Q: The target is a copper ion binding protein from Clostridiaceae: MKKMIVIEGMSCNHCTGRVERALSELDGVVVESVSVDKKNAVIKLEKEIDESVIRQTVDDAGYDVMEIREI

The starting antibody Fv, with its heavy (HC) and light (LC) chains each numbered sequentially, is: VH: QVQLVQSGAEVKKPGASVKVSCKASGYDFTTKDINWMRQAPGQGLEWMGWILPRSGNTTYADKFQGRVTFTLDTSISTAYMELSRLRSDDTAVYYCARPNPPPNTIYSPISIWGQGTLVTVSS VL: DVVMTQSPLSLPVTLGQPASISCRSSQSLVKHRRPTKLHWYLQKPGQSPQLLIYLVSNRASGVPDRFSGSGSGTDFTLKISRVEAEDVGVYYCMQSLGFTETFGQGTKLEIK

In silico complex, binder last:
């Protein structure tokens, strides 16, 4: 299952690295992409993971989650 | 079973470069970051940075910025660390390592380590 | 960067006696609604480091229950209730709060 995470506050390449690493730390999450231009991250879930954990992970990295949608 | 196997020991002269390999097996190489650490003789562990194999994104510790480069060859599940403009104080054992989740958490501490690669820099 | 400071750096211990190692971070490791990412590693002579304690207080697989971790904020402690010969090595705390990892300087445990 893939999800798109719409993120505000990413302004540079350091921002994408921060988000990618934070999400990659979660067991069962494979980060497919993180894009400043598209303002999103795309992840593949290999396990069921509560969306609140995903939101907290991005929030803790310093960015705002606007939406999480299945794709 | 998950394994990280590193290239053999190297002897280099000051000013040269060294490239250490870290071959992964037992998992999808693209799913976990590879971290690089080093340990000078009689000294503590020092984190050098990490690479994400899927994206190629890297982060380098400030001390190594500008001298270290992480690369990868996903076709052979191998990560590389290259350190340039070597000095005698770069003599160390270099480690690659990856995270692995313990059974009762979704958070993945670094827990699978390669065997280490001794790099000796001497005149 | 988050600086991790261990004490003592050298810890001679009599077999069967308790040991305690302190680790202090230069900034709080608390994150809102997340576990504290403070880990302990043991490097036995001639070996690669191995995970000992994760997330402050959880023992890694195969780690004896004489090892325990505790702490919060900036102050963390590893305790060994009864030191055995196999516990000889260098102990490191490590934080993984953000995008960097930092180790303490290490505490060398020796039998005296």
């Amino acid at each position: 299952m893939k999800k798109m995470i719409v993120i505000e506050g990413m302004s540079c390449n350091h921002c994408t690295g921060r988000v990618e690493r934070a999400l990659s730390e979660l067991d069962g999450v494979v980060v497919e992409s993180v894009s400043v231009d598209k303002k999103n991250a795309v992840i593949k879930l290999e396990k069921e993971i509560d969306e609140s954990v995903i939101r907290q992970t991005v929030d803790d990295a310093g960015y705002d989650v606007m939406e999480i949608r299945e794709i | 079973q998950v394994q990280l196997v590193q290239s053999g020991a190297e002897v280099k002269k000051p000013g040269a470069s060294v490239k250490v390999s870290c071959k992964a097996s037992g998992y999808d190489f693209t799913t976990k970051d590879i971290n690089w650490m080093r340990q000078a003789p009689g000294q503590g562990l020092e984190w050098m940075g990490w690479i994400l194999p899927r994206s190629g994104n890297t982060t380098y510790a400030d001390k190594f910025q500008g001298r270290v480069t992480f690369t990868l060859d996903t076709s052979i599940s191998t990560a590389y660390m290259e350190l340039s403009r070597l000095r005698s104080d770069d003599t160390a054992v270099y480690y690659c390592a990856r995270p692995n989740p313990p059974p009762n958490t979704i958070y993945s501490p670094i827990s699978i380590w390669g065997q280490g690669t001794l790099v000796t820099v001497s005149s | 960067d988050v600086v991790m400071t261990q004490s003592p750096l050298s810890l001679p211990v009599t077999l069967g006696q308790p040991a305690s190692i302190s680790c202090r971070s230069s900034q709080s490791l608390v994150k809102h609604r997340r576990p504290t990412k403070l880990h302990w590693y043991l490097q036995k002579p001639g070996q690669s480091p191995q995970l000992l304690i994760y997330l402050v207080s959880n023992r890694a697989s195969g780690v004896p229950d004489r090892f325990s971790g505790s702490g919060s904020g900036t102050d963390f402690t590893l305790k060994i209730s009864r030191v055995e010969a196999e516990d000889v090595g260098v102990y490191y705390c490590m934080q993984s709060l953000g995008f960097t990892e930092t180790f303490g300087q290490g505490t060398k445990l020796e039998i005296k």

A: All structures and binding outcomes here are computed predictions, not laboratory measurements.

Q: What does HC p.Asn57Asp, in CDR-H2, do?

A: This mutant is predicted to bind far better and becomes the template, the design on which further mutations are made. HC Asn57 hydrogen-bonds to target Glu20, whereas aspartate lies against target Gly17 and bonds to its backbone. Nearby, HC Asp33 settles against target Arg21. A closer fit along this helix may outweigh the like charge now beside Glu20.

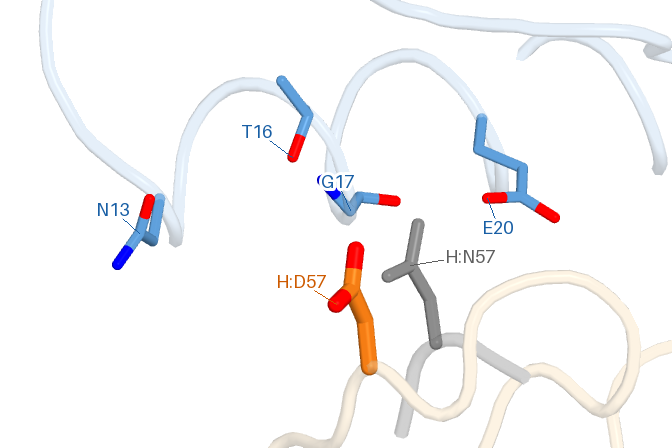
HC p.Asn57Asp, with the old side chain gray, the new one orange, and target Asn13, Thr16, Gly17 and Glu20 blue. Only one of the repeated predictions is pictured each time, with dashes for its possible hydrogen bonds; the text goes by what most predictions agree on, which may be fewer bonds.

Q: And HC p.Ser55Asn, in the same loop?

A: It is strongly disfavored by the calculation, so serine stays. Both side chains hydrogen-bond to target Glu20, which leaves the loss unexplained by the contacts.

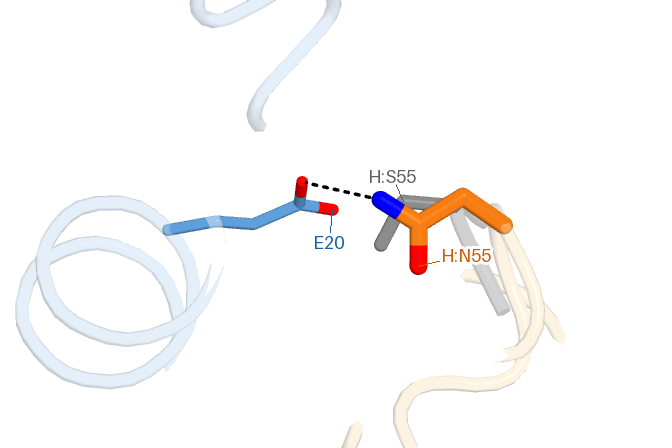
HC p.Ser55Asn beside target Glu20.

Q: How do LC p.His32Arg and p.Arg33Tyr fare together in CDR-L1?

A: The pair is predicted to be advantageous, and both join the template. LC His32 has no stable contact, while arginine brushes target Asp59 and Asp60. LC Arg33 only grazes target Gln56, while tyrosine lies across Gln56, Asp59 and Asp60. The broad ring plausibly covers this helical surface better, although neither mutation can be credited alone.

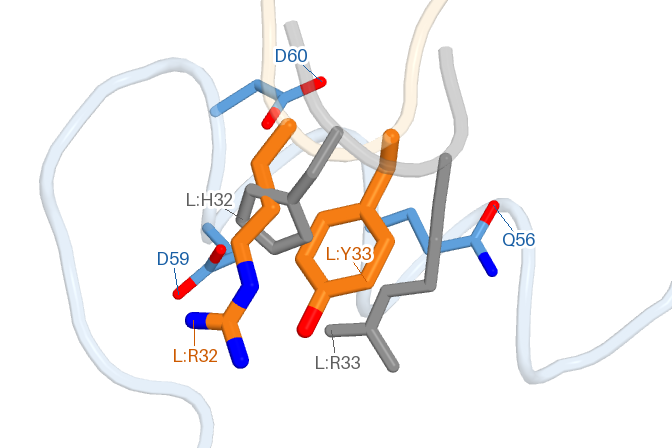
LC p.His32Arg and p.Arg33Tyr with target Gln56, Asp59 and Asp60.

Q: What about LC p.Arg32Lys?

A: It is predicted to be tolerated, with about the same binding, and the template keeps arginine. Lysine preserves the positive charge but loses the glancing contact with target Asp59 and Asp60, suggesting that this touch contributes little here.

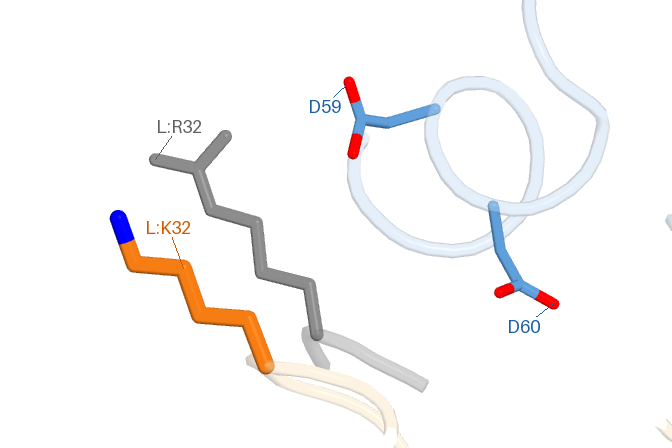
LC p.Arg32Lys near target Asp59 and Asp60.

Q: What happens when HC p.Pro101His, in CDR-H3, accompanies LC p.Tyr33Arg?

A: This mutant is a far poorer predicted binder, and neither mutation is kept. Histidine retains the proline's contact with target Asp27 and adds a hydrogen bond, but LC Arg33 makes none of the tyrosine's contacts with target Gln56, Asp59 and Asp60. Neighboring LC hydrogen bonds to Asp60 also disappear. Losing the ring may be costly, though the histidine could share the blame.

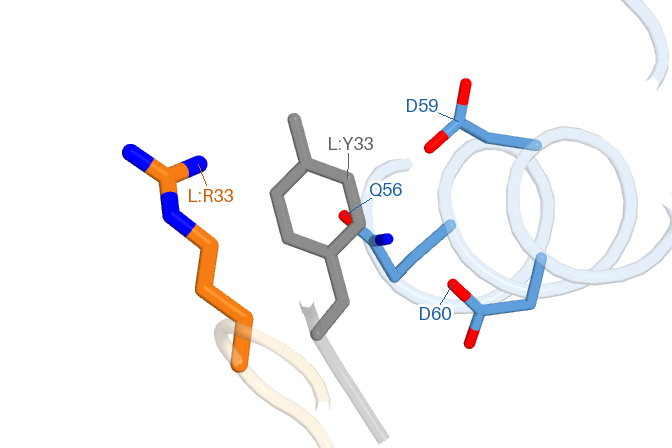
LC p.Tyr33Arg with target Gln56, Asp59 and Asp60.

Q: How does HC p.Lys32Thr, in CDR-H1, compare with the template?

A: It is predicted to bind far worse, so lysine remains. HC Lys32 hydrogen-bonds to the backbone of target Ser24, which threonine may be too short to reach. That is only an inference, because the mutant cannot be placed reliably on the target.

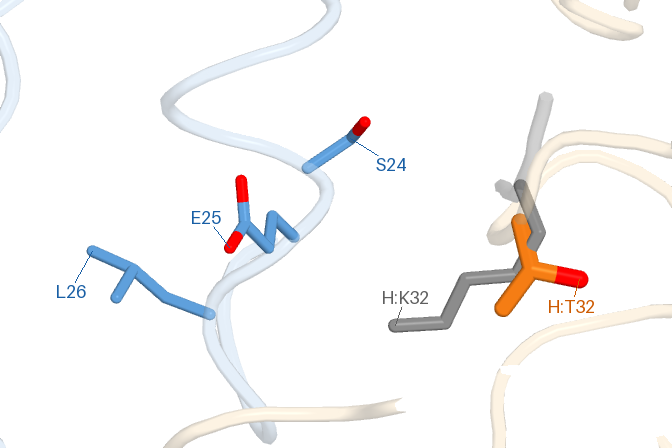
HC p.Lys32Thr with target Ser24, Glu25 and Leu26.

Q: And HC p.Trp50Asp, in CDR-H2?

A: The mutation is predicted to be severely damaging and is dropped. Tryptophan rests against target Gly17 and Arg21, offering a wide, flat surface that a small carboxylate presumably cannot replace. The mutant's modelled position is too uncertain to assign new contacts.

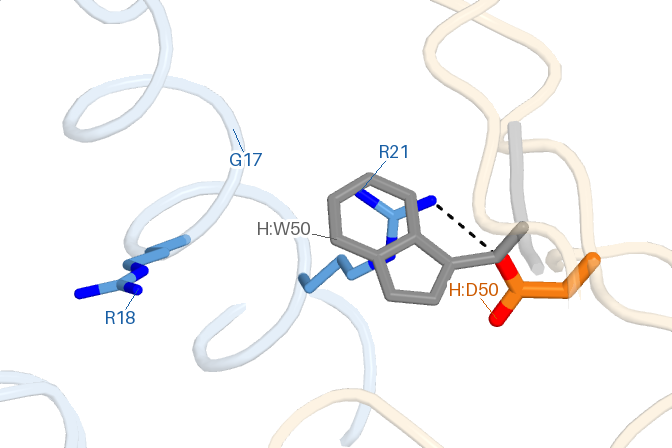
HC p.Trp50Asp with target Gly17, Arg18 and Arg21.

Q: What comes of HC p.Arg54Tyr, further along that loop?

A: The calculation strongly disfavors it, and the template is unchanged. Arginine spans a target helix and strand, forming a salt bridge with Glu20 and a hydrogen bond to the Glu32 backbone. Tyrosine merely leans on target Val30 and Glu32, and HC Asn35 and Asp57 lose bonds to the helix. A long, positive side chain seems better suited to this acidic patch.

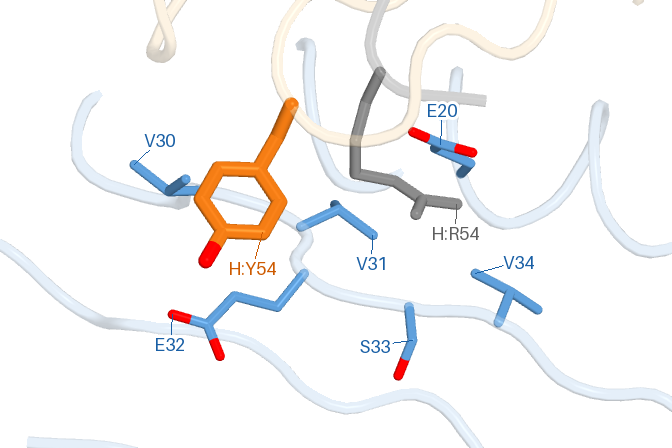
HC p.Arg54Tyr with target Glu20 and Val30 through Val34.

Q: What is the effect of HC p.Asp57Tyr?

A: It gives a much poorer predicted binder, so aspartate stays. The ring touches target His14 and Gly17 but gives up the aspartate's hydrogen bonds to target Thr16 and the Gly17 backbone. HC Lys32 and Ser108 also lose bonds to the target backbone, hinting that the bulk disturbs the wider fit.

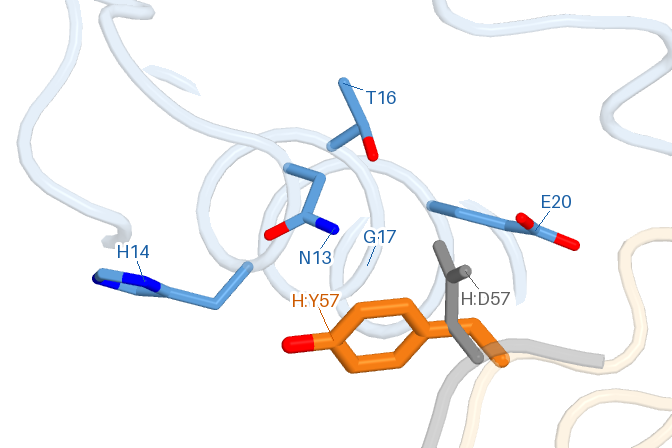
HC p.Asp57Tyr with target Asn13, His14, Thr16, Gly17 and Glu20.

Q: Back in CDR-L1, what does LC p.Arg34Gly do?

A: This mutant is predicted to bind better and becomes the template. The arginine's salt bridges to target Glu25 and Asp60 go, but its backbone hydrogen bond to Asp60 survives. Meanwhile LC Arg32 gains a salt bridge to target Asp59, and the LC Tyr33 backbone bonds to Asp60. Glycine's flexibility may let its neighbors settle more favorably.

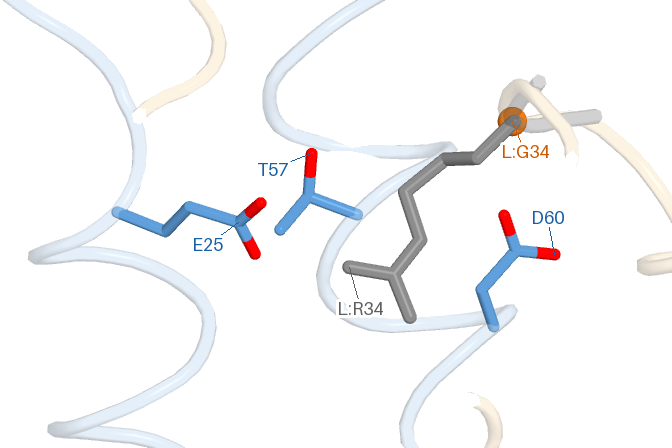
LC p.Arg34Gly with target Glu25, Thr57 and Asp60.

Q: How does HC p.Trp50Asp behave on this template?

A: It is again predicted to bind far worse, and tryptophan is retained. This time aspartate forms a salt bridge with target Arg21, but the ring's packing against Gly17 and Arg21 is gone, and HC Asp33 loses its own salt bridge to that arginine. The new charge appears to displace an existing partner while sacrificing surface coverage.

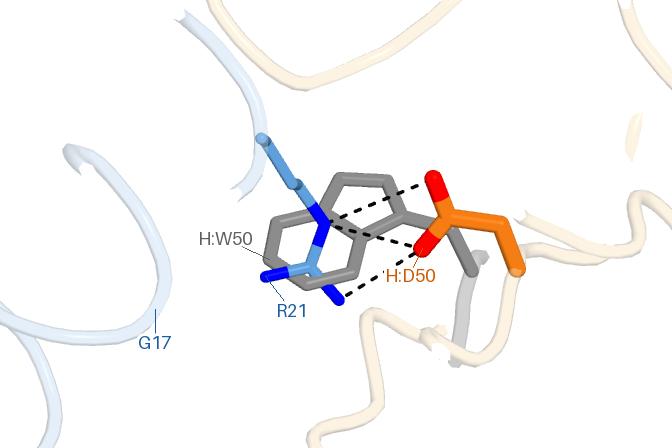
HC p.Trp50Asp beside target Gly17 and Arg21.

Q: What about combining HC p.Ile106Gly and p.Ser108Asn in CDR-H3?

A: Together they are predicted to be highly damaging, and neither carries forward. Glycine keeps the backbone pairing with target Asp27 but loses the isoleucine's hydrophobic contact with target Leu26 and Val53. Asparagine keeps the backbone pairing with target Glu25, while the side-chain hydrogen bond moves from the backbone of Glu25 to that of Ser24. The lost hydrophobic contact is a plausible cause, but the two effects cannot be separated.

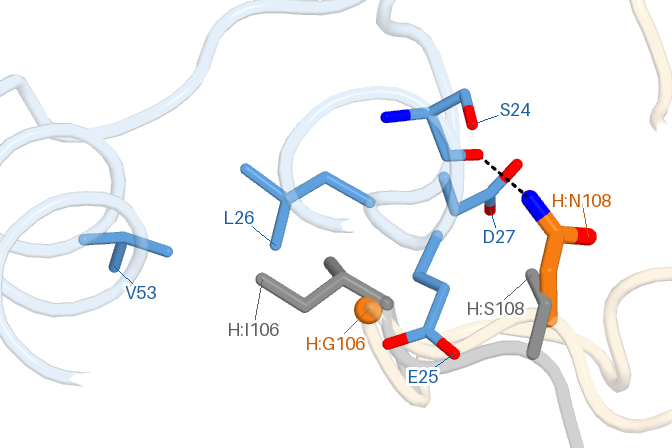
HC p.Ile106Gly and p.Ser108Asn with target Ser24 through Asp27 and Val53.

Q: And HC p.Asp57Ser?

A: Serine is predicted to be tolerated, with no clear change, so the template keeps aspartate. It only skims target Asn13 and Gly17, losing the bond to the Gly17 backbone but also removing the negative charge beside target Glu20. Those effects may roughly cancel.

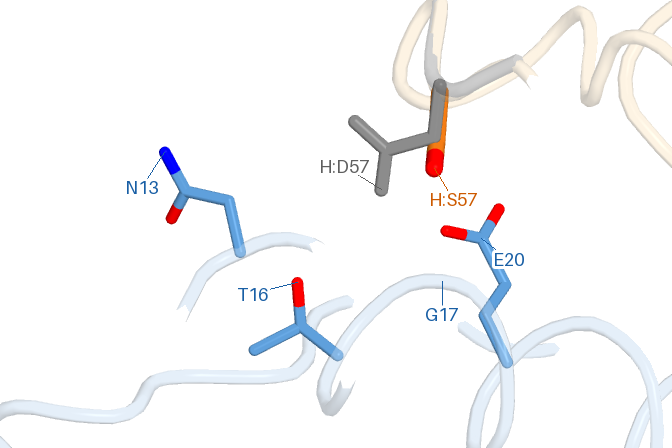
HC p.Asp57Ser with target Asn13, Thr16, Gly17 and Glu20.

Q: How does the mutant carrying HC p.Lys32Gln and p.Trp50His fare?

A: It is a far poorer predicted binder and is set aside. The mutations replace the lysine that bonds to target Ser24 and shrink the ring covering target Gly17 and Arg21. No dependable model of the complex emerges, so the new contacts are unknown, and either mutation or both could be responsible.

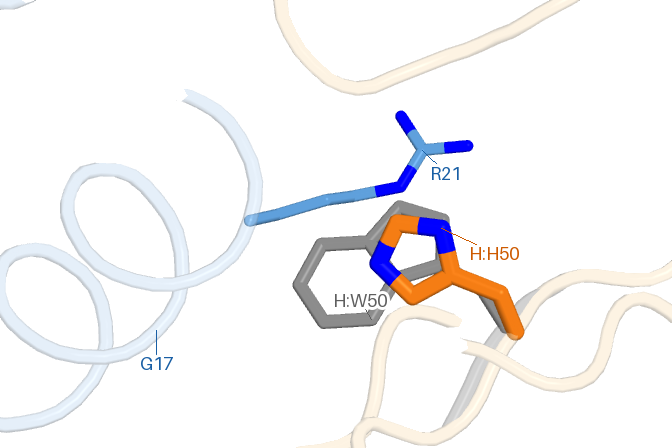
HC p.Trp50His, overlaid on the template's pose, with target Gly17 and Arg21.

Q: What does HC p.Ser55Met do?

A: It is heavily disfavored by the calculation, leaving serine in place. Methionine trades the hydrogen bond to target Glu20 for faint contact with target Glu20 and Val34. Since asparagine also fares badly despite keeping that bond, small size may matter here.

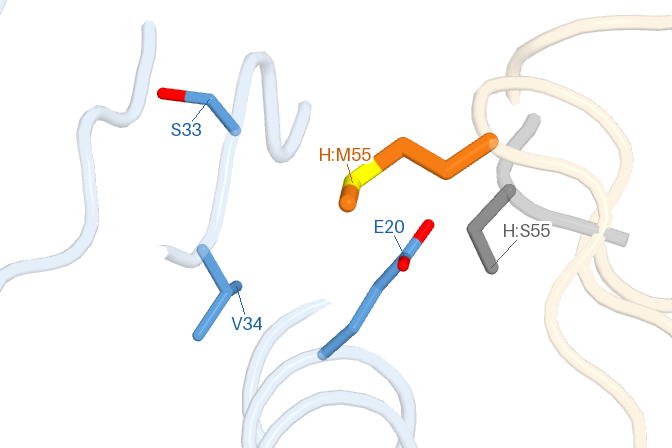
HC p.Ser55Met with target Glu20, Ser33 and Val34.

Q: And HC p.Asp57Gly together with LC p.Gly34Arg?

A: The combination is predicted to bind much worse, so the template stands. HC Gly57 loses the aspartate's hold on target Gly17. LC Arg34 regains its salt bridge to target Asp60, while LC Arg32 loses its own to target Asp59. The LC mutation undoes an earlier gain and probably contributes, but the HC mutation's share is not isolated.

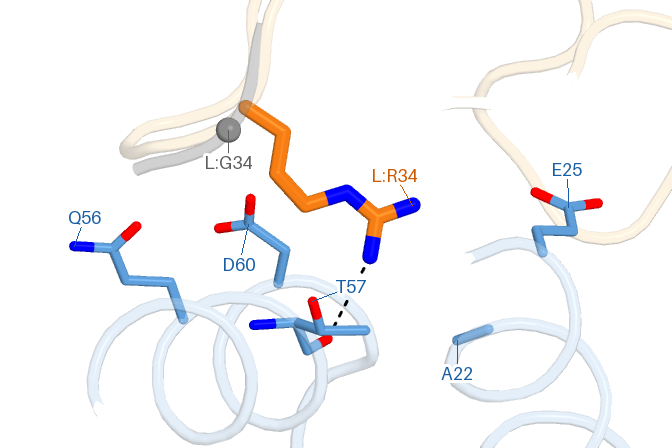
LC p.Gly34Arg with target Ala22, Glu25, Gln56, Thr57 and Asp60.

Q: What happens with HC p.Asp57Asn?

A: It is predicted to be very damaging, and aspartate remains. Asparagine still touches target Gly17, but hydrogen-bonds to target Glu20 instead of the Gly17 backbone, and HC Asp33 no longer nestles against target Arg21. This echoes the first mutant in reverse. Because serine is tolerated without the Gly17 bond, losing that bond cannot be the whole explanation.

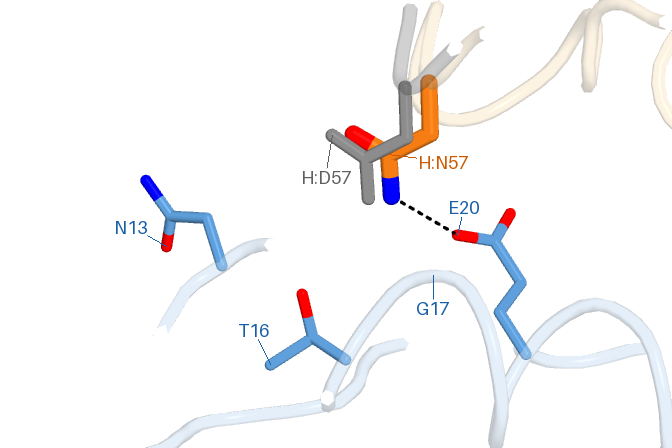
HC p.Asp57Asn with target Asn13, Thr16, Gly17 and Glu20.

Q: Which design ranks best overall?

A: The template carrying HC p.Asn57Asp with LC p.His32Arg, p.Arg33Tyr and p.Arg34Gly. It is predicted to bind far better than the starting design, with a confidently modelled interface. Its sequence is: VH: QVQLVQSGAEVKKPGASVKVSCKASGYDFTTKDINWMRQAPGQGLEWMGWILPRSGDTTYADKFQGRVTFTLDTSISTAYMELSRLRSDDTAVYYCARPNPPPNTIYSPISIWGQGTLVTVSS VL: DVVMTQSPLSLPVTLGQPASISCRSSQSLVKRYGPTKLHWYLQKPGQSPQLLIYLVSNRASGVPDRFSGSGSGTDFTLKISRVEAEDVGVYYCMQSLGFTETFGQGTKLEIK

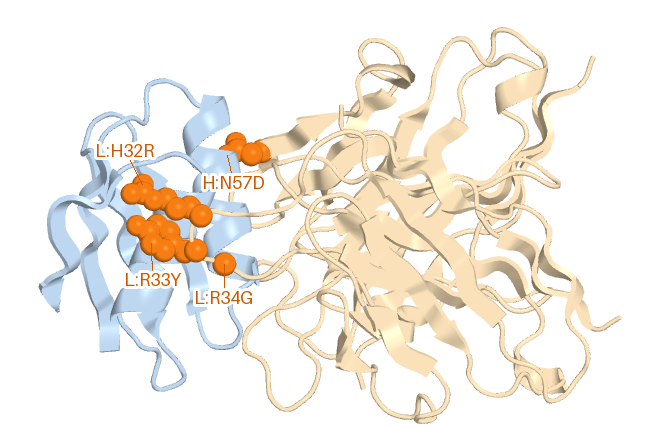
The whole final complex, with the target pale blue, the binder pale orange, and side chains that differ from the start as orange spheres.

Q: What does this target want from a binder?

A: Along the target helix bearing Gly17, Glu20 and Arg21, the predictions favor the large ring of HC Trp50, the long positive side chain of HC Arg54, the small hydroxyl of HC Ser55, and aspartate or serine at HC position 57. HC Asp33, HC Asn35 and LC Glu101 also engage target Arg21, though no mutant tests them.

Around target Ser24 through Asp27, they favor keeping HC Lys32 for its reach. They also support the hydrophobic HC Ile106 and small, polar HC Ser108, although these are only tested together. Against target Gln56, Asp59 and Asp60, they favor a positive residue at LC position 32 alongside aromatic LC Tyr33 and flexible LC Gly34.

The predictions argue against replacing HC Trp50 with an acid, swapping HC Arg54 for tyrosine, enlarging HC Ser55, or placing asparagine or tyrosine at HC position 57. A salt bridge does not guarantee better predicted binding here, particularly when it comes at the cost of packing or a neighbor's contacts.